Q: The target is a VRR-NUC domain-containing protein from Sphingobacterium, and the starting design is a 94-residue minibinder.

Target: MTEEQLQAKIFQYMWNYYPSTRRKFFHVANELPNDAEYVLSQVQRHVGSQRWFTILRESIRKRIGMFLSRRRASGIVPGIPDMILINSGRAFGFELKTEEGTVSPAQKEVHKTWSEDGTPVWVIRSLEEYLDVIVSIIGQPEIKKVS

Starting binder: QDRNAAVSVDGVEATVRAFNYNRDEPDKVKLWVEIIRDGVVRGVFVVEVKPGDTATVEVTYKGKTYEITVDLSNYDPKSIRLQPVKVLGVKEVN

Here is the predicted structure of the unmutated complex.
Amino acid sequence: MTEEQLQAKIFQYMWNYYPSTRRKFFHVANELPNDAEYVLSQVQRHVGSQRWFTILRESIRKRIGMFLSRRRASGIVPGIPDMILINSGRAFGFELKTEEGTVSPAQKEVHKTWSEDGTPVWVIRSLEEYLDVIVSIIGQPEIKKVS
Amino acid sequence: QDRNAAVSVDGVEATVRAFNYNRDEPDKVKLWVEIIRDGVVRGVFVVEVKPGDTATVEVTYKGKTYEITVDLSNYDPKSIRLQPVKVLGVKEVN
């Protein structure tokens, strides 16, 4: 299971079984979408390596680089946890990893900084782990499963 | 769950929960410490401690340092849950 798949499962579970956390549980987009490279690759498959497209592609890449630089300068911070819960005036962080994934140096620095400020961050590697932690933080699901 | 709170001489109360934030580092135990005065949470701290039957940590709240001792004998290190632990004592140190 990929990190993105785990994130989606966690978000959908919280949305479905803890409706009071809607709008209080969210992902911080710490990276901008990489859709531009996909789009450029699809166009290139149709037009090939024509000079006008090579020039356009580099112009587009340069503009995206400037946009990303501006976003970083205006508040994108490397290492912010994947998911944040705001509940009862407190914040909780959840860093999502595959079984093989490691916590990066930037993530470790953010986790340390948040901990010094009294905000815990968990490293979560499965839906089961998340469910165990979230019950310990905010209690049982608000919506009962039909068993 | 604040059943295990203890109060210092000057009326500062503490409650503590323990957890292991990363199952791949089972020897790293975190204490989530809440400092309470007049029934209100006044400060929240997360402090790493060594595993053992007890742990002692210091937190600083409004320029005063408090030493908090907790009983970890019932803490389950195999769980990453937030687990309440008994506070054995809270005292001001300077």
């Amino acid at each position: 299971m990929t990190e993105e798949q785990l994130q989606a499962k966690i978000f959908q579970y919280m949305w479905n079984y803890y409706p009071s956390t809607r709008r209080k549980f969210f992902h911080v987009a710490n990276e901008l979408p990489n859709d531009a490279e996909y789009v450029l690759s699809q166009v290139q498959r149709h037009v090939g390596s024509q000079r006008w497209f090579t020039i356009l592609r580099e112009s587009i890449r340069k503009r995206i680089g400037m946009f990303l630089s501006r976003r970083r300068a205006s508040g994108i911070v490397p290492g912010i946890p994947d998911m944040i819960l705001i509940n009862s005036g407190r914040a909780f962080g959840f860093e999502l990893k595959t079984e093989e994934g490691t916590v990066s140096p930037a993530q470790k620095e953010v986790h340390k900084t948040w901990s010094e400020d009294g905000t815990p961050v968990w490293v979560i590697r499965s839906l089961e782990e998340y469910l165990d932690v979230i019950v310990s933080i905010i209690g049982q699901p608000e919506i009962k499963k039909v068993s | 769950q604040d059943r295990n709170a203890a109060v210092s001489v000057d009326g500062v109360e503490a409650t503590v929960r323990a957890f292991n934030y990363n199952r791949d580092e089972p020897d790293k135990v975190k204490l989530w410490v809440e400092i309470i005065r007049d029934g209100v949470v006044r400060g929240v701290f997360v402090v790493e401690v060594k595993p053992g039957d007890t742990a002692t940590v210091e937190v600083t709240y409004k320029g005063k340092t408090y030493e908090i001792t907790v009983d970890l004998s019932n803490y389950d290190p195999k769980s990453i849950r937030l687990q309440p632990v008994k506070v054995l004592g809270v005292k001001e140190v300077n």

How does the binder sit?

A: The structures and binding outcomes here all come from computational prediction, not measurement. The binder's F19, I80 and L82 gather around W122 on a target strand, while its Y21 pairs backbones with target V123. Binder W32, V44 and V46 cover a patch including target F92, S115 and G118. Salt bridges link binder R23 to target E99 and E129, D24 to target R125, E34 to target R90, and R81 to target D132.

Q: What does I80F, in a binder loop, do?

A: It gives a large predicted gain and becomes the baseline. Phenylalanine keeps isoleucine's contacts with target W122, E129 and V133, reaches I124, and adds a backbone hydrogen bond to D132. Binder V46 and S79 also gain hydrogen bonds, suggesting a better overall fit.

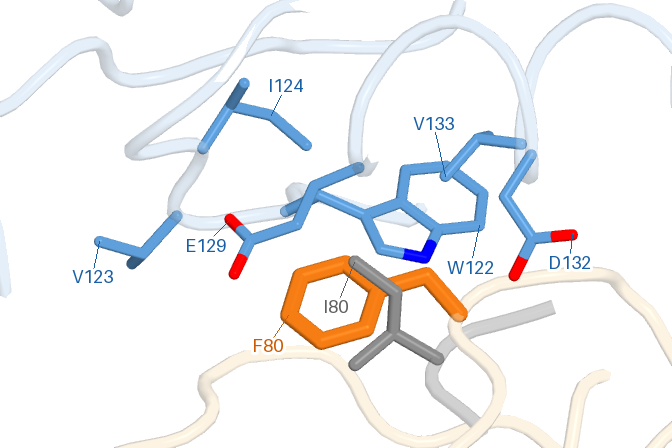
I80F beside target W122, I124, E129 and V133, with the old side chain gray, the new one orange and target residues blue. Each close-up shows one of several predicted models, with close polar atoms joined by dashes; the text goes by what most predictions agree on, which may be fewer bonds.

Q: And F19W, on the binder's first strand?

A: The modelled interaction gets weaker. Tryptophan still rests on target P120 and W122 and adds a hydrogen bond to the V121 backbone, but binder V46 and F80 lose contacts. The larger ring may unsettle its surroundings.

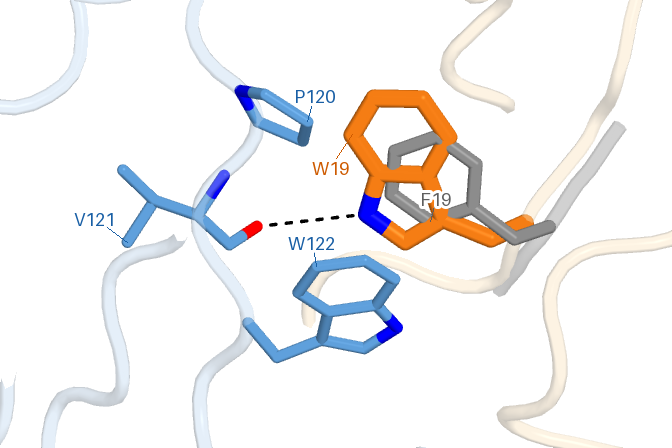
F19W with target P120, V121 and W122.

Q: What about F19K?

A: Predicted affinity decreases sharply. Lysine leaves target P120 and W122 for a salt bridge with E129, close to the like-charged R125. The binder shifts and its Y21 loses the backbone pairing, so the ring at 19 probably helps anchor the pose.

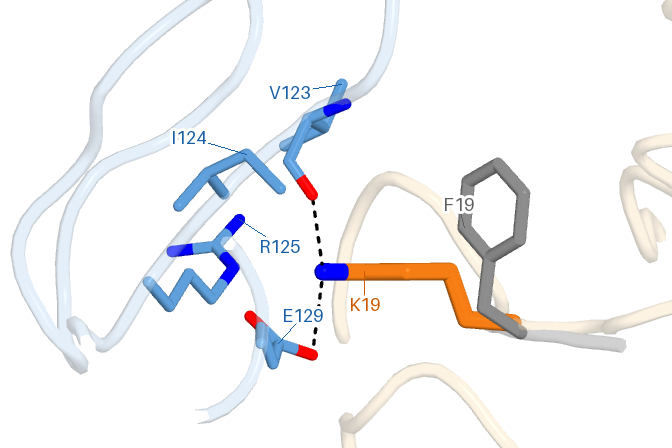
F19K near target V123, R125 and E129, with the old binder laid onto the new pose.

Q: How does the loop edit R23Y fare?

A: It comes out far behind in the prediction. Arginine forms salt bridges with target E99 and E129, which neutral tyrosine cannot do. The variant has no reliable placement, so its contacts are unknown.

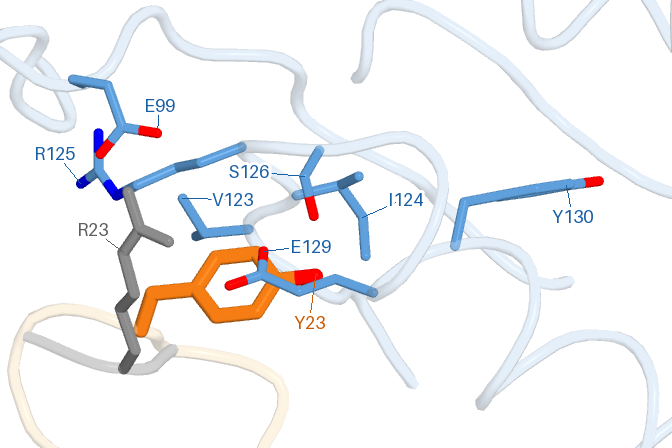
R23Y laid onto the earlier pose, near target E99, R125 and E129.

Q: And the smaller R23N?

A: This too is a large predicted loss, with an uncertain pose. Asparagine is polar but short and uncharged. Together, the two substitutions suggest that the target's glutamates call for arginine's charge and reach.

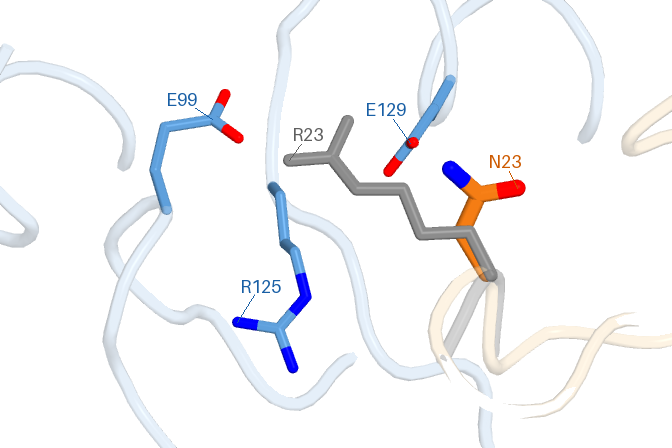
R23N superimposed on the earlier pose, beside target E99, R125 and E129.

Q: What happens with V46N, on the third strand?

A: The predicted effect is negative. Asparagine still lies against target S115, G118 and P120, but the backbone bond to S115 goes, and binder W32 and V44 lose contacts with target G118. Valine, nonpolar and well suited to strands, may seat this region better.

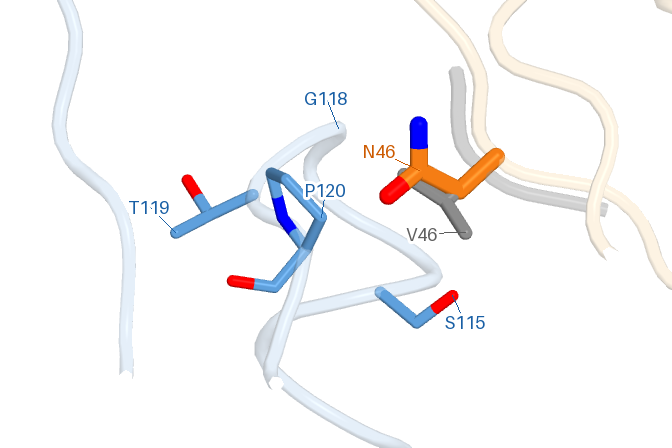
V46N with target S115, G118 and P120.

Q: What about Y21Q, in the loop after the first strand?

A: Predicted affinity decreases. Glutamine keeps the backbone pairing with target V123 and hydrogen-bonds to V121, but gives up tyrosine's packing on W122. The added polar contact apparently cannot replace a broad ring.

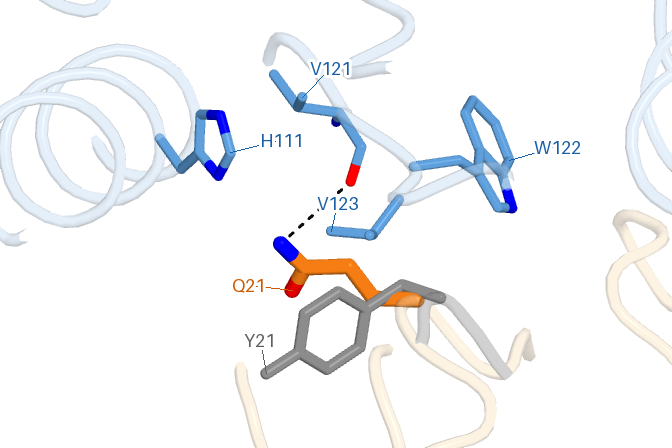
Y21Q with target V121, W122 and V123.

Q: Returning to position 80, what does F80L do?

A: The prediction is essentially level, so phenylalanine stays. Leucine touches target W122, E129 and V133 without reaching I124, much as isoleucine does. Neither aromaticity nor that extra contact therefore seems essential; isoleucine's branching near the backbone may be the drawback.

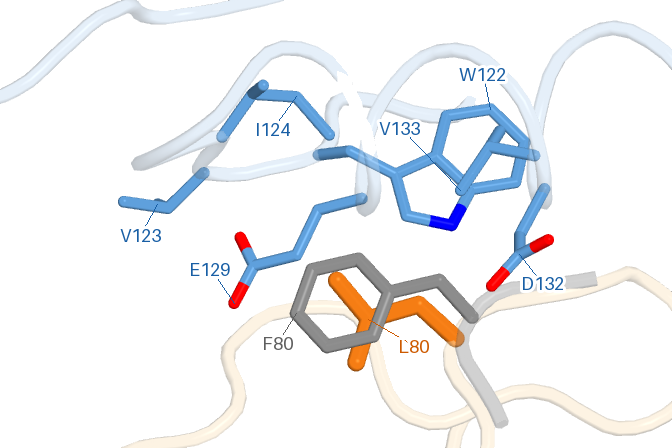
F80L among target W122, I124, E129 and V133.

Q: And R81G, next door?

A: The modelled interaction gets stronger, and this design becomes the baseline. Arginine lies against target D132 and S136, whereas glycine only grazes that helix. The contacts do not explain the gain, though glycine might let the loop settle more easily.

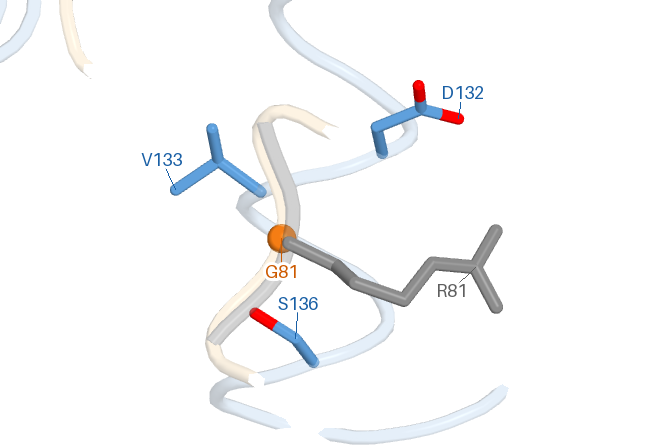
R81G beside target D132, V133 and S136.

Q: How does the loop edit N20K turn out?

A: It comes out ahead in the prediction and joins the baseline. Both residues merely brush target W122. Binder Y21 trades packing on W122 for target H111 and V121, but it also does so with F19W, leaving the cause unclear.

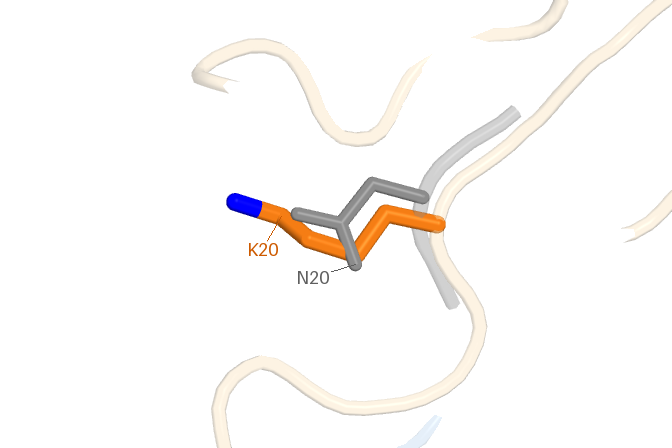
N20K, with no target residue close enough to be drawn.

Q: What about V44A, on the third strand?

A: Predicted affinity holds steady, and valine stays. Alanine still touches target G118 and adds a backbone hydrogen bond to it, so valine's extra bulk seems dispensable.

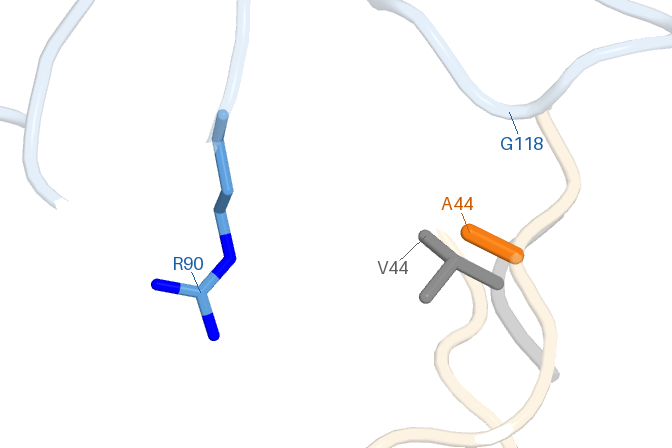
V44A with target R90 and G118.

Q: And Q1E, at the binder's N-terminus?

A: The predicted effect is neutral, and the edit is not kept. Neither residue makes lasting contact with the target, so the new charge has no evident partner.

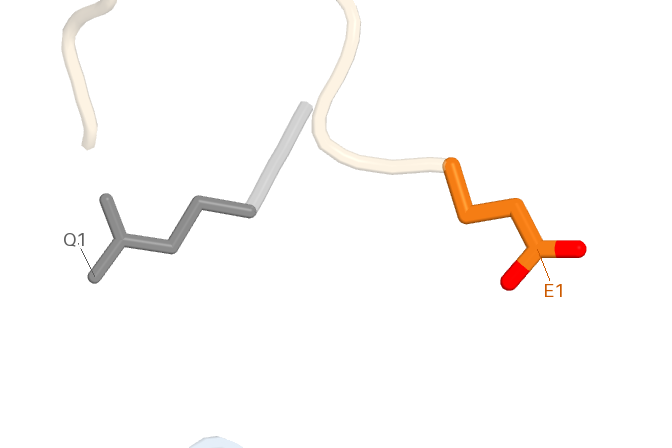
Q1E with the old binder laid onto the new pose and no target residue near enough to draw.

Q: What does F19Y do?

A: It ties with the baseline in the prediction, so F19 remains. Tyrosine covers target P120 and W122 just as phenylalanine does. A single aromatic ring appears to suit this nonpolar surface.

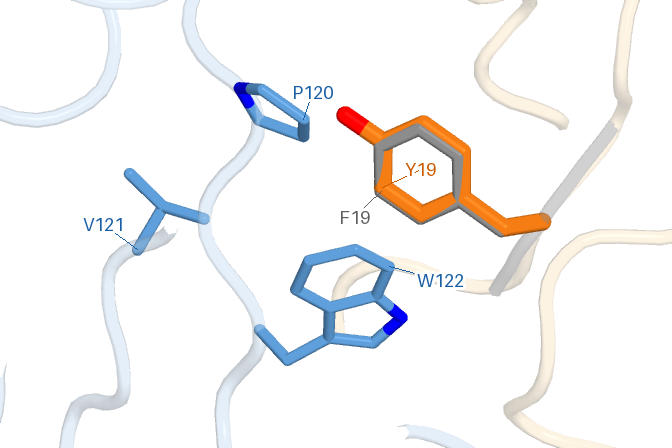
F19Y against target P120, V121 and W122.

Q: How about the loop edit S79N?

A: There is no clear predicted gain or loss, and serine stays. Either residue only skims target D132. Binder Y21 loses its contacts with target H111 and V121, suggesting that those are not decisive.

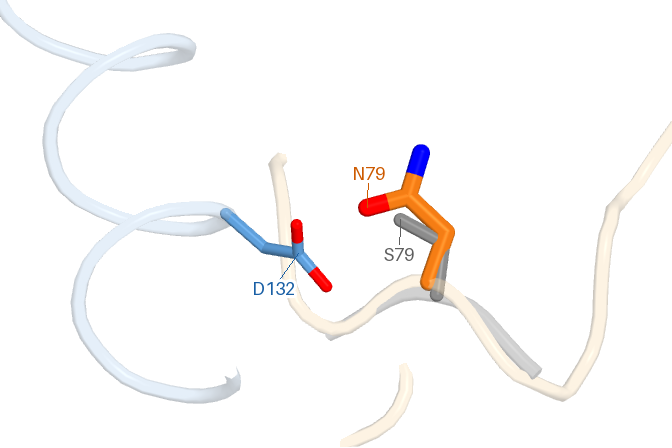
S79N near target D132.

Q: And W32I, on the second strand?

A: The modelled interaction is about as strong, and the baseline stands. Isoleucine keeps contact with target P120 but loses tryptophan's packing on R90 and F92 and its hydrogen bond to G118. Even a well-connected side chain can apparently be replaceable.

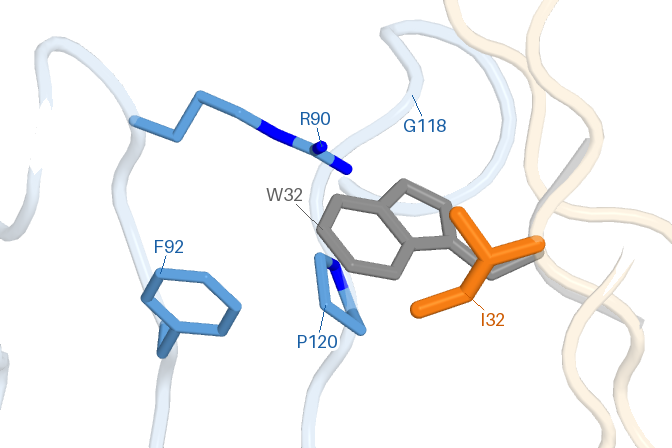
W32I with target R90, F92, G118 and P120.

Q: Back at position 20, what does K20H do?

A: It brings a predicted loss, so lysine stays. Where lysine hardly meets target W122, histidine gains a backbone hydrogen bond to it. However, binder N22 and R23 lose hydrogen bonds to target R125 and E99, respectively, which may outweigh that addition.

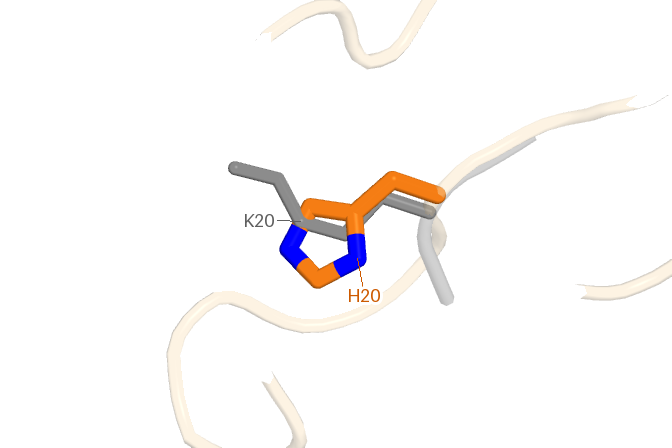
K20H, with no target residue within drawing distance.

Q: What happens with Y21P?

A: The modelled interaction gets much weaker. A backbone bond to target V123 survives, but the packing on H111, V121 and V123 disappears, along with hydrogen bonds from binder positions 21 to 23. Proline removes the aromatic surface and probably also constrains the loop.

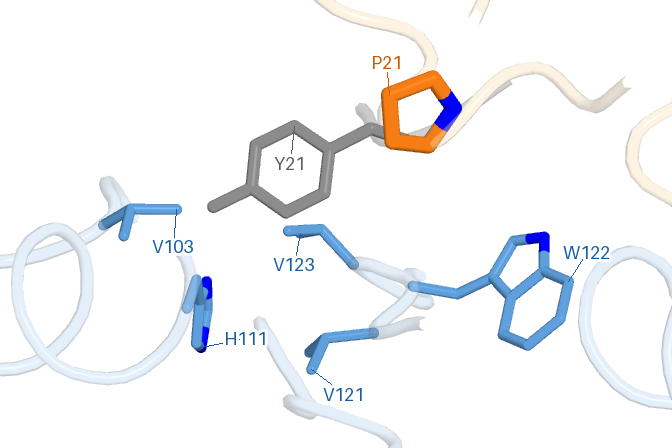
Y21P with target H111, V121 and V123.

Q: Which design is best overall?

A: I80F+R81G+N20K, which shows a large predicted gain over the start and has a confidently modelled interface.

Final binder: QDRNAAVSVDGVEATVRAFKYNRDEPDKVKLWVEIIRDGVVRGVFVVEVKPGDTATVEVTYKGKTYEITVDLSNYDPKSFGLQPVKVLGVKEVN

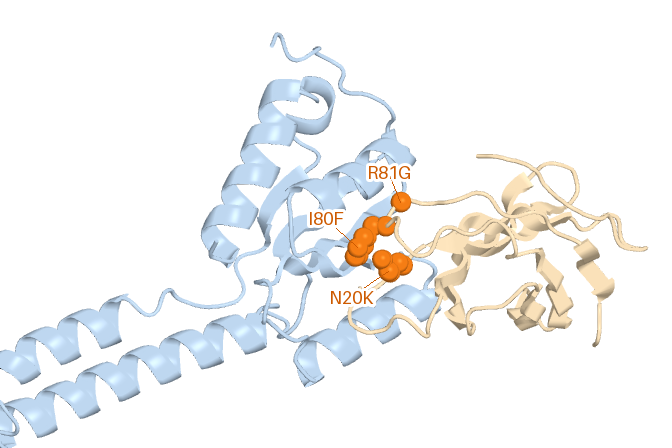
The final complex, with the target pale blue, the binder pale orange and the side chains changed by I80F+R81G+N20K as orange spheres.

Q: What does this target want from a binder?

A: The predictions favor nonpolar packing around target P120 and W122, with phenylalanine or tyrosine at binder position 19 and phenylalanine or leucine at 80. They also favor binder Y21 along the target strand, R23 reaching target E99 and E129, and V46 against target S115 and G118. Binder G81 and K20 are preferred for less clear reasons, while positions 1, 32, 44 and 79 tolerate the substitutions tried.

The predictions argue against tryptophan or lysine at 19, histidine at 20, asparagine at 46, losing the aromatic ring at 21 and removing the charge at 23. An added hydrogen bond does not reliably make up for lost packing.